Side-chain replacements in a minibinder against a Candidatus Accumulibacter protein

The target was a polyhydroxyalkanoic acid system family protein from Candidatus Accumulibacter, possibly a single domain of it. Its site combined hydrophobic helical surfaces with charged side chains and neighbouring loops.

Target sequence: MSEIIIRRRHDKSLAEARTAAEHMAGELQEEFGLDYAWDGNRMRFKRPGVTGELTLDEKEVSLSIRLGLLLFAVKPAIERAAHRYFDENFPV

Starting binder, 88 residues: SSSRELEEEFEEDLEAFAELAEMFKEQGLHELAEKLERAIEIIRKVLEEAAEAGEGLEYFEAYLQDDFAEPLQEIFDEYLEKIFKRRR

The two are predicted to dock like this:
């Protein structure tokens, strides 16, 4: 099993960060079929083979993605994708 | 049994790839969808052969890394390029 962890600083208020996270989640839902749901300051993503959690803090956004065994083979590509979505939605 | 458990773990991952291939078709990316569907079919066959031979999970993971990781990553990267070239 494999896990990807990405942390980024942000200069947004918590409300603005939540809005950015929702925009990113909407893009992921349309483009990769990842559904999401909020649990407090955590956003959980899921689909077959992928589970993830985005956590918001006053200064940082972090993403944890857990991959199934087959998707492990494409972990580098998934990691590159995650960074590109963050660059678009949480630019610093 | 451990071979049945292995197949169940990979079935979720194979479903994820199959759903992605359908999303490719919905976007008109039929060639990319065909590449992914072909890869899924080959992987499924290799999984079945490994299970029949009694091979362990580590062998199958290594096989995927050696033979399918780069082609799958290329498919994924091509999709990402199409998405981000269409940025609004």
């Amino acid at each position: 099993m494999s896990e990807i962890i990405i942390r980024r600083r942000h200069d947004k208020s918590l409300a603005e960060a939540r809005t950015a996270a929702e925009h990113m989640a909407g893009e992921l839902q349309e483009e990769f079929g990842l559904d999401y749901a909020w649990d407090g300051n955590r956003m959980r993503f899921k689909r077959p083979g992928v589970t993830g959690e985005l956590t918001l803090d006053e200064k940082e956004v972090s993403l944890s993605i857990r991959l199934g065994l087959l998707l492990f083979a494409v972990k580098p590509a998934i990691e590159r994708a995650a960074h590109r979505y963050f660059d678009e939605n949480f630019p610093v | 049994s451990s071979s049945r458990e292995l197949e169940e773990e990979f079935e979720e991952d194979l479903e994820a790839f199959a759903e992605l291939a359908e999303m490719f078709k919905e976007q008109g990316l039929h060639e990319l969808a065909e590449k992914l569907e072909r890869a899924i079919e080959i992987i499924r066959k290799v999984l079945e052969e490994a299970a029949e031979a009694g091979e362990g999970l580590e062998y199958f993971e290594a096989y995927l890394q050696d033979d399918f990781a780069e082609p799958l990553q290329e498919i994924f990267d091509e999709y990402l390029e199409k998405i981000f070239k269409r940025r609004r």

The binder's first and third helices faced target L69 to V74, F32 and the helix running on to E88. All structures and changes in binding were computed, not measured. Replacements were always in the binder, and each design was compared with the reference, the best so far.

The first design combined Q73N and L80Y. Q73 had hydrogen-bonded to the target's A73 backbone, and L80 had rested on target F32 and A81. Predicted binding rose, making this the reference. Y80 kept those partners, while the shorter N73 added a bond to the target's A77 backbone, a plausible source of the gain.

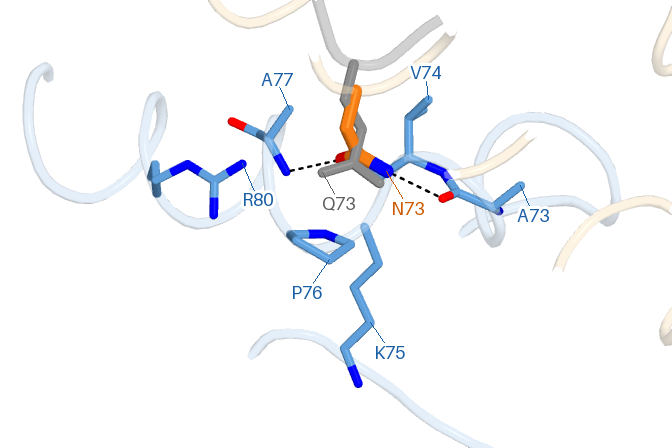
Q73N beside target A73 to A77, with the old side chain gray, the new one orange and target residues blue. These views use one predicted model apiece and draw its polar contacts as dashes; the discussion ignores those that don't recur across predictions.

Next came L6F and R87Q. L6 had no steady contact, whereas R87 formed salt bridges with target E27, E31 and E88. The pair performed worse in the model. F6 reached target L69, but neutral Q87 touched only E31, and the lost charge pairing probably mattered more.

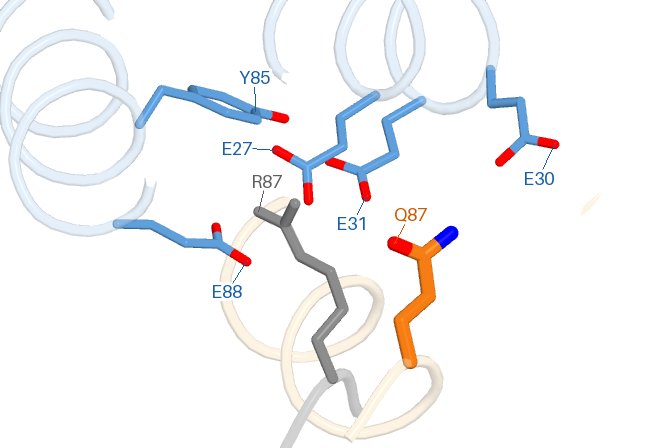
R87Q near target E27, E31 and E88.

N73H, F84I and R88G altered the backbone-bonding asparagine, a ring lying on target A81, R84, Y85 and E88, and an unengaged tail residue. The prediction was a large loss in affinity. H73 made neither backbone bond and I84 only grazed target R84, so either could have been responsible.

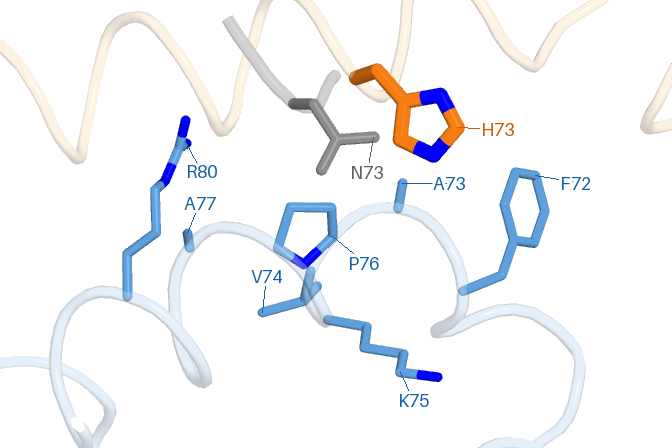
N73H beside target F72 to A77.

N73Q with R87H changed the side chains that held the target's A73 and A77 backbone and its glutamates. Computed binding was far down, and no reliable complex emerged. With no contacts to inspect, disruption of both polar anchors remained only a guess.

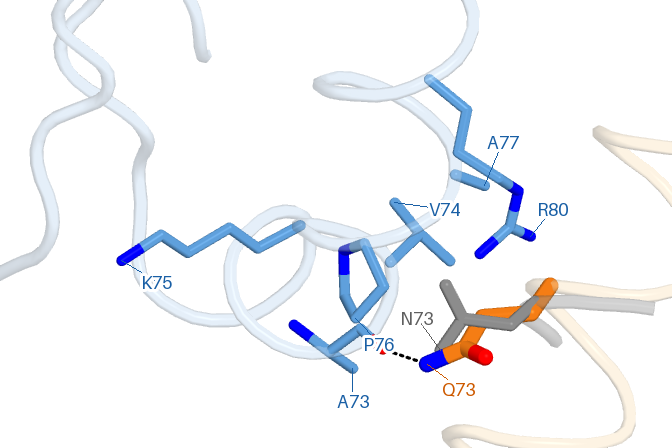
N73Q beside target A73, P76 and A77.

R87H was then paired with F17Y, at a ring that sat against target L70 and L71. This variant lost on predicted affinity. Y17 gained a hydrogen bond to the L70 backbone and H87 one to target E31, but the salt bridges vanished. The milder loss suggested that N73Q had contributed to the previous one.

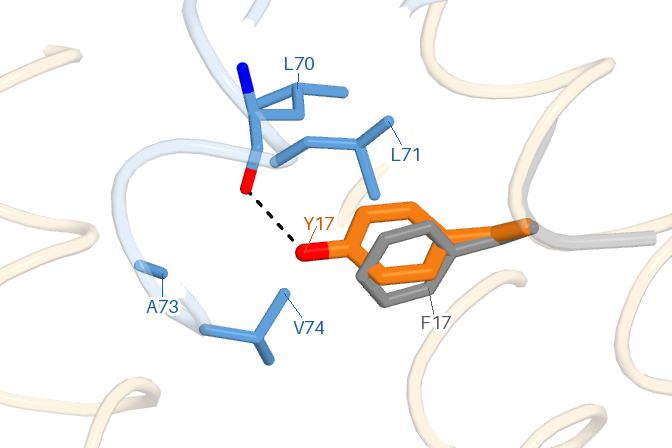
F17Y beside target L70 and L71.

M23Y, L72K and F84Y replaced residues lying, respectively, on target E31 and F32, on V74, and along A81 to E88. The modelled effect was a steep reduction, with no trustworthy placement of the binder. A lysine facing hydrophobic V74 was one suspect, though nothing isolated it.

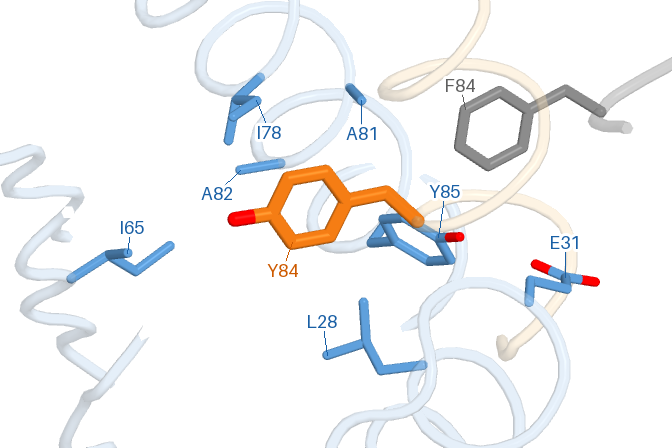
F84Y, laid onto the earlier design's pose, near target A81 and Y85.

A69S, F84M and R87F changed an alanine that brushed target A73, the same ring and the bridging arginine. Predicted binding fell sharply. S69 bonded to the target's A73 backbone, but M84 and F87 hardly reached the target. A phenyl ring presumably made a poor partner for the glutamates.

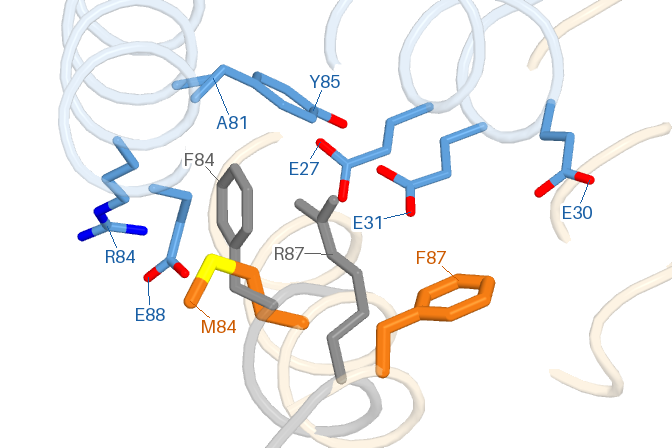
F84M and R87F near target E27, E31, Y85 and E88.

Y80F and R88Q removed a hydroxyl from the ring on target F32 and A81 and neutralised the free tail residue. This form was predicted to outperform the reference and replaced it. F80 now also met target Y85, while Q88 made no steady contact, suggesting that a plain ring suited this hydrophobic patch.

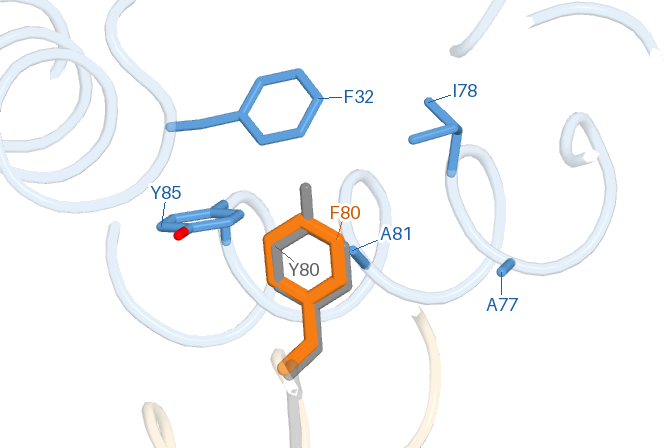
Y80F among target F32, A81 and Y85.

F17Y and F80P changed the rings on target L70 and L71 and on F32, A81 and Y85. The model gave a large loss in affinity and no dependable pose. Proline probably both emptied the patch and disturbed the binder's third helix.

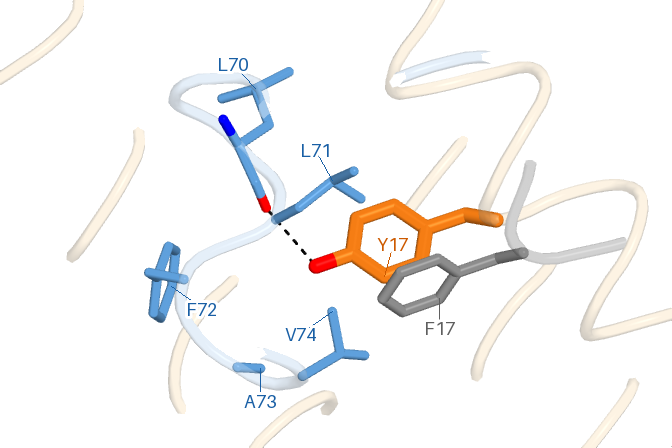
F17Y near target L70, L71 and V74.

D13S, L64V and F84A shortened three side chains. D13 had bonded to the target's L69 and L70 backbone, L64 had touched L70, and F84 had covered target R84, Y85 and E88. Computed binding was up, and this became the reference. S13 and V64 still touched L70, and A84 kept only target R84. Binder E81 lost its salt bridge to that arginine, but F80 gained a backbone hydrogen bond to it and reached target I78. Less bulk may have let the helix settle, although the contacts did not clearly explain the gain.

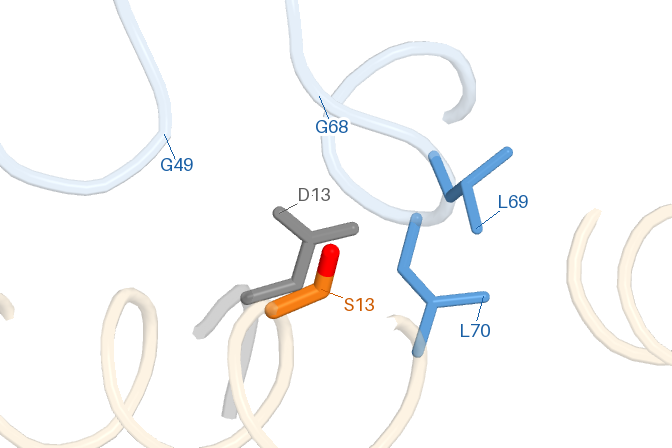
D13S beside target G68, L69 and L70.

E9N, Y59L and D77A followed. E9 had leaned on target L69, Y59 had no steady partner, and D77 had touched target A77 and formed a salt bridge with R80. The variant lost on modelled affinity. N9 and the new alanine made only glancing contacts, while N73 stopped packing against target A77 and F80 left I78. The bridge may have steadied that stretch of helix.

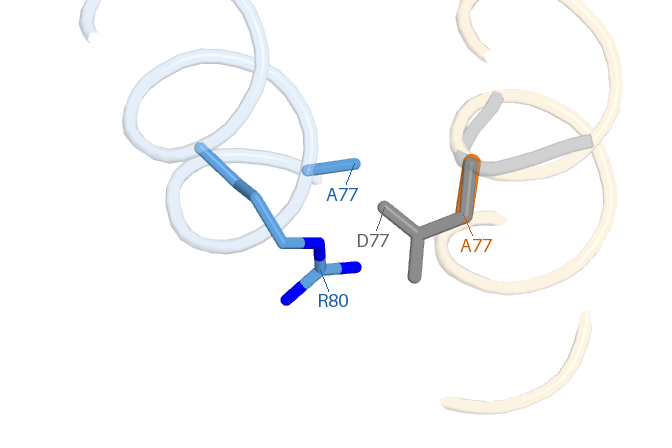
D77A beside target A77 and R80.

D77A was next combined with F60L, at a ring resting on target L70. The predicted effect was a reduction. L60 made no steady contact, and the bridge and the same N73 and F80 contacts disappeared, again implicating the aspartate.

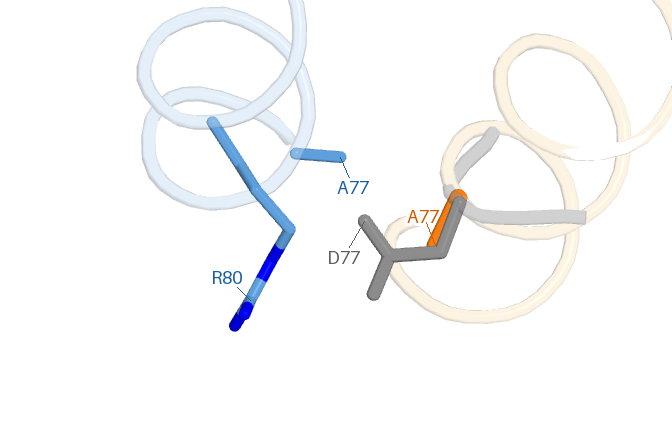
D77A facing target A77 and R80.

Another design joined D77A to F10H, whose original ring spanned target L69 and L70. Binding moved downward in the model. The more polar H10 kept only L69, and the losses around position 77 recurred. Their repetition with different partners pointed to D77A, though it was never tried alone.

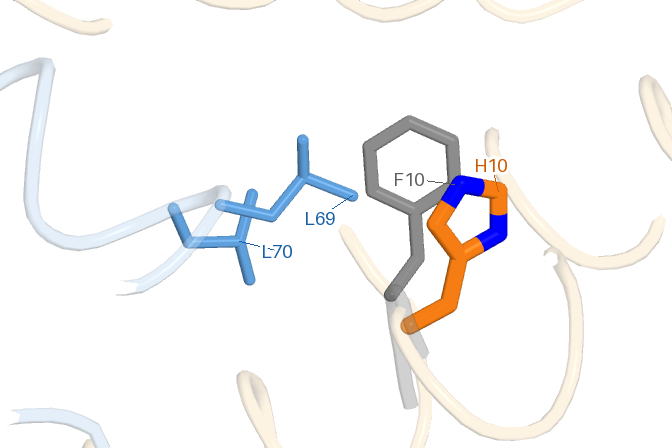
F10H beside target L69 and L70.

A16K, D77Q and F80Y altered an alanine against target R47 and P48, the partner of target R80, and the ring between target F32 and Y85. This form was predicted to perform far worse and had no convincing pose. A lysine near R47, the missing negative charge and the restored hydroxyl were all possible causes.

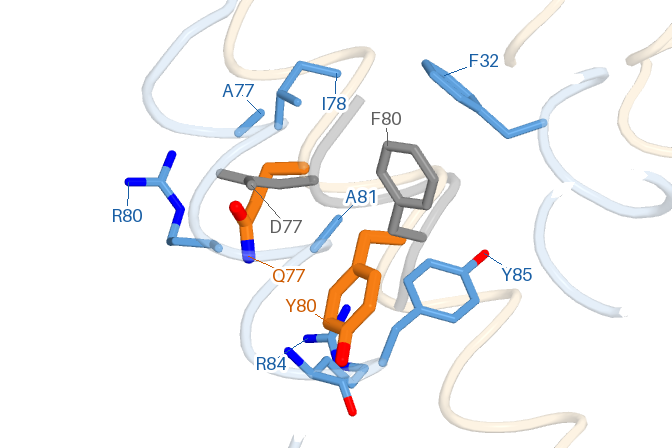
F80Y and D77Q, laid onto the earlier design's pose, near target F32, R80 and Y85.

E9N and F17Y changed the residues on target L69 and on L70, L71 and V74. The calculation showed a loss in affinity. N9 scarcely met L69, and Y17 bonded to the L70 backbone but left V74. The hydrogen bond apparently did not repay the lost packing.

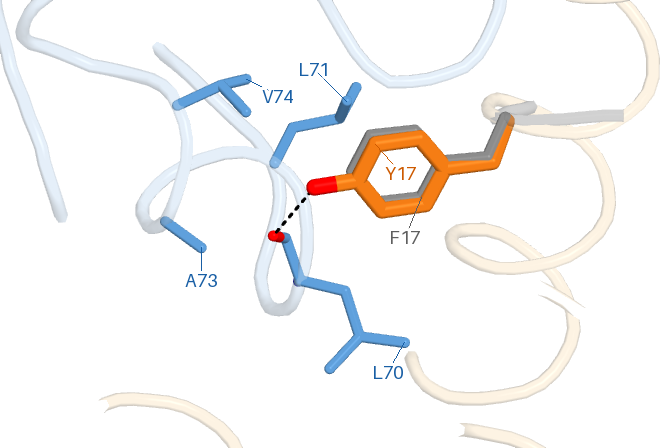
F17Y beside target L70, L71 and V74.

D77V and A84L replaced the aspartate paired with target R80 and the alanine against target R84. Predicted binding was far down. L84 reached target Y85, but V77 could form no salt bridge, and F60, N73 and F80 each lost packing. Renewed bulk at 84 may have compounded the missing charge.

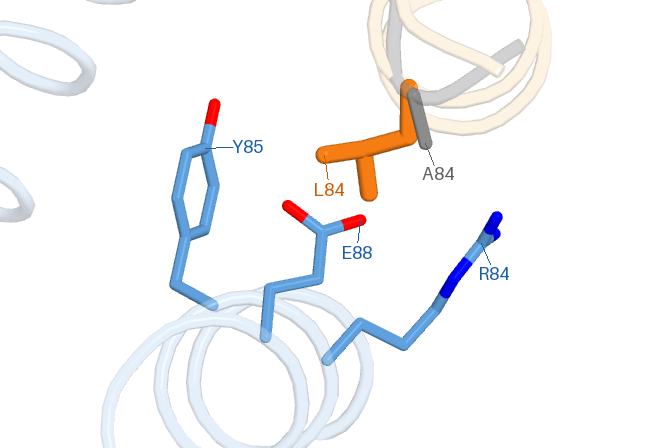
A84L beside target R84 and Y85.

The best design overall was therefore the one completed by D13S, L64V and F84A, which also carried N73, F80 and Q88. It had a confidently modelled interface and was predicted to bind far better than the start.

Final binder: SSSRELEEEFEESLEAFAELAEMFKEQGLHELAEKLERAIEIIRKVLEEAAEAGEGLEYFEAYVQDDFAEPLNEIFDEYFEKIAKRRQ

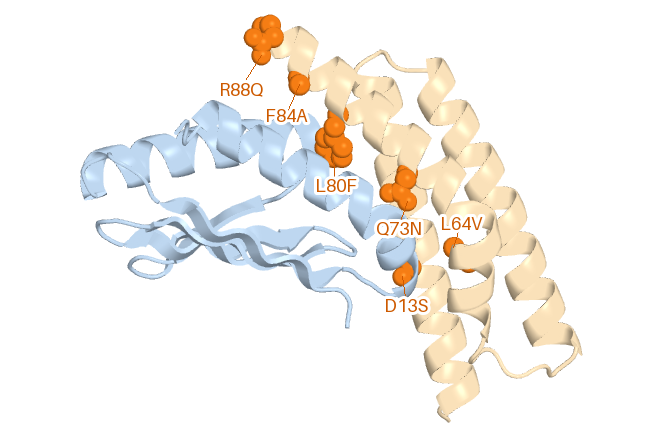
The final complex, target pale blue and binder pale orange, with side chains that differ from the start as orange spheres.

The predictions favored hydrophobic cover for target L69 to V74 from binder F10, F17, F60 and L72, and a phenylalanine at 80 among target F32, I78, A81 and Y85. Around these, they favored asparagine at 73 for the target's A73 and A77 backbone, aspartate at 77 for target R80, and arginine at 87 for target E27, E31 and E88. Smaller residues at 13, 64 and 84 were favored as a set. Since replacements always came in groups, individual assignments remained inferences, but the changes to avoid appeared to be removing either charge, lengthening N73, putting proline in the third helix, and making the hydrophobic contacts more polar, even for an extra hydrogen bond.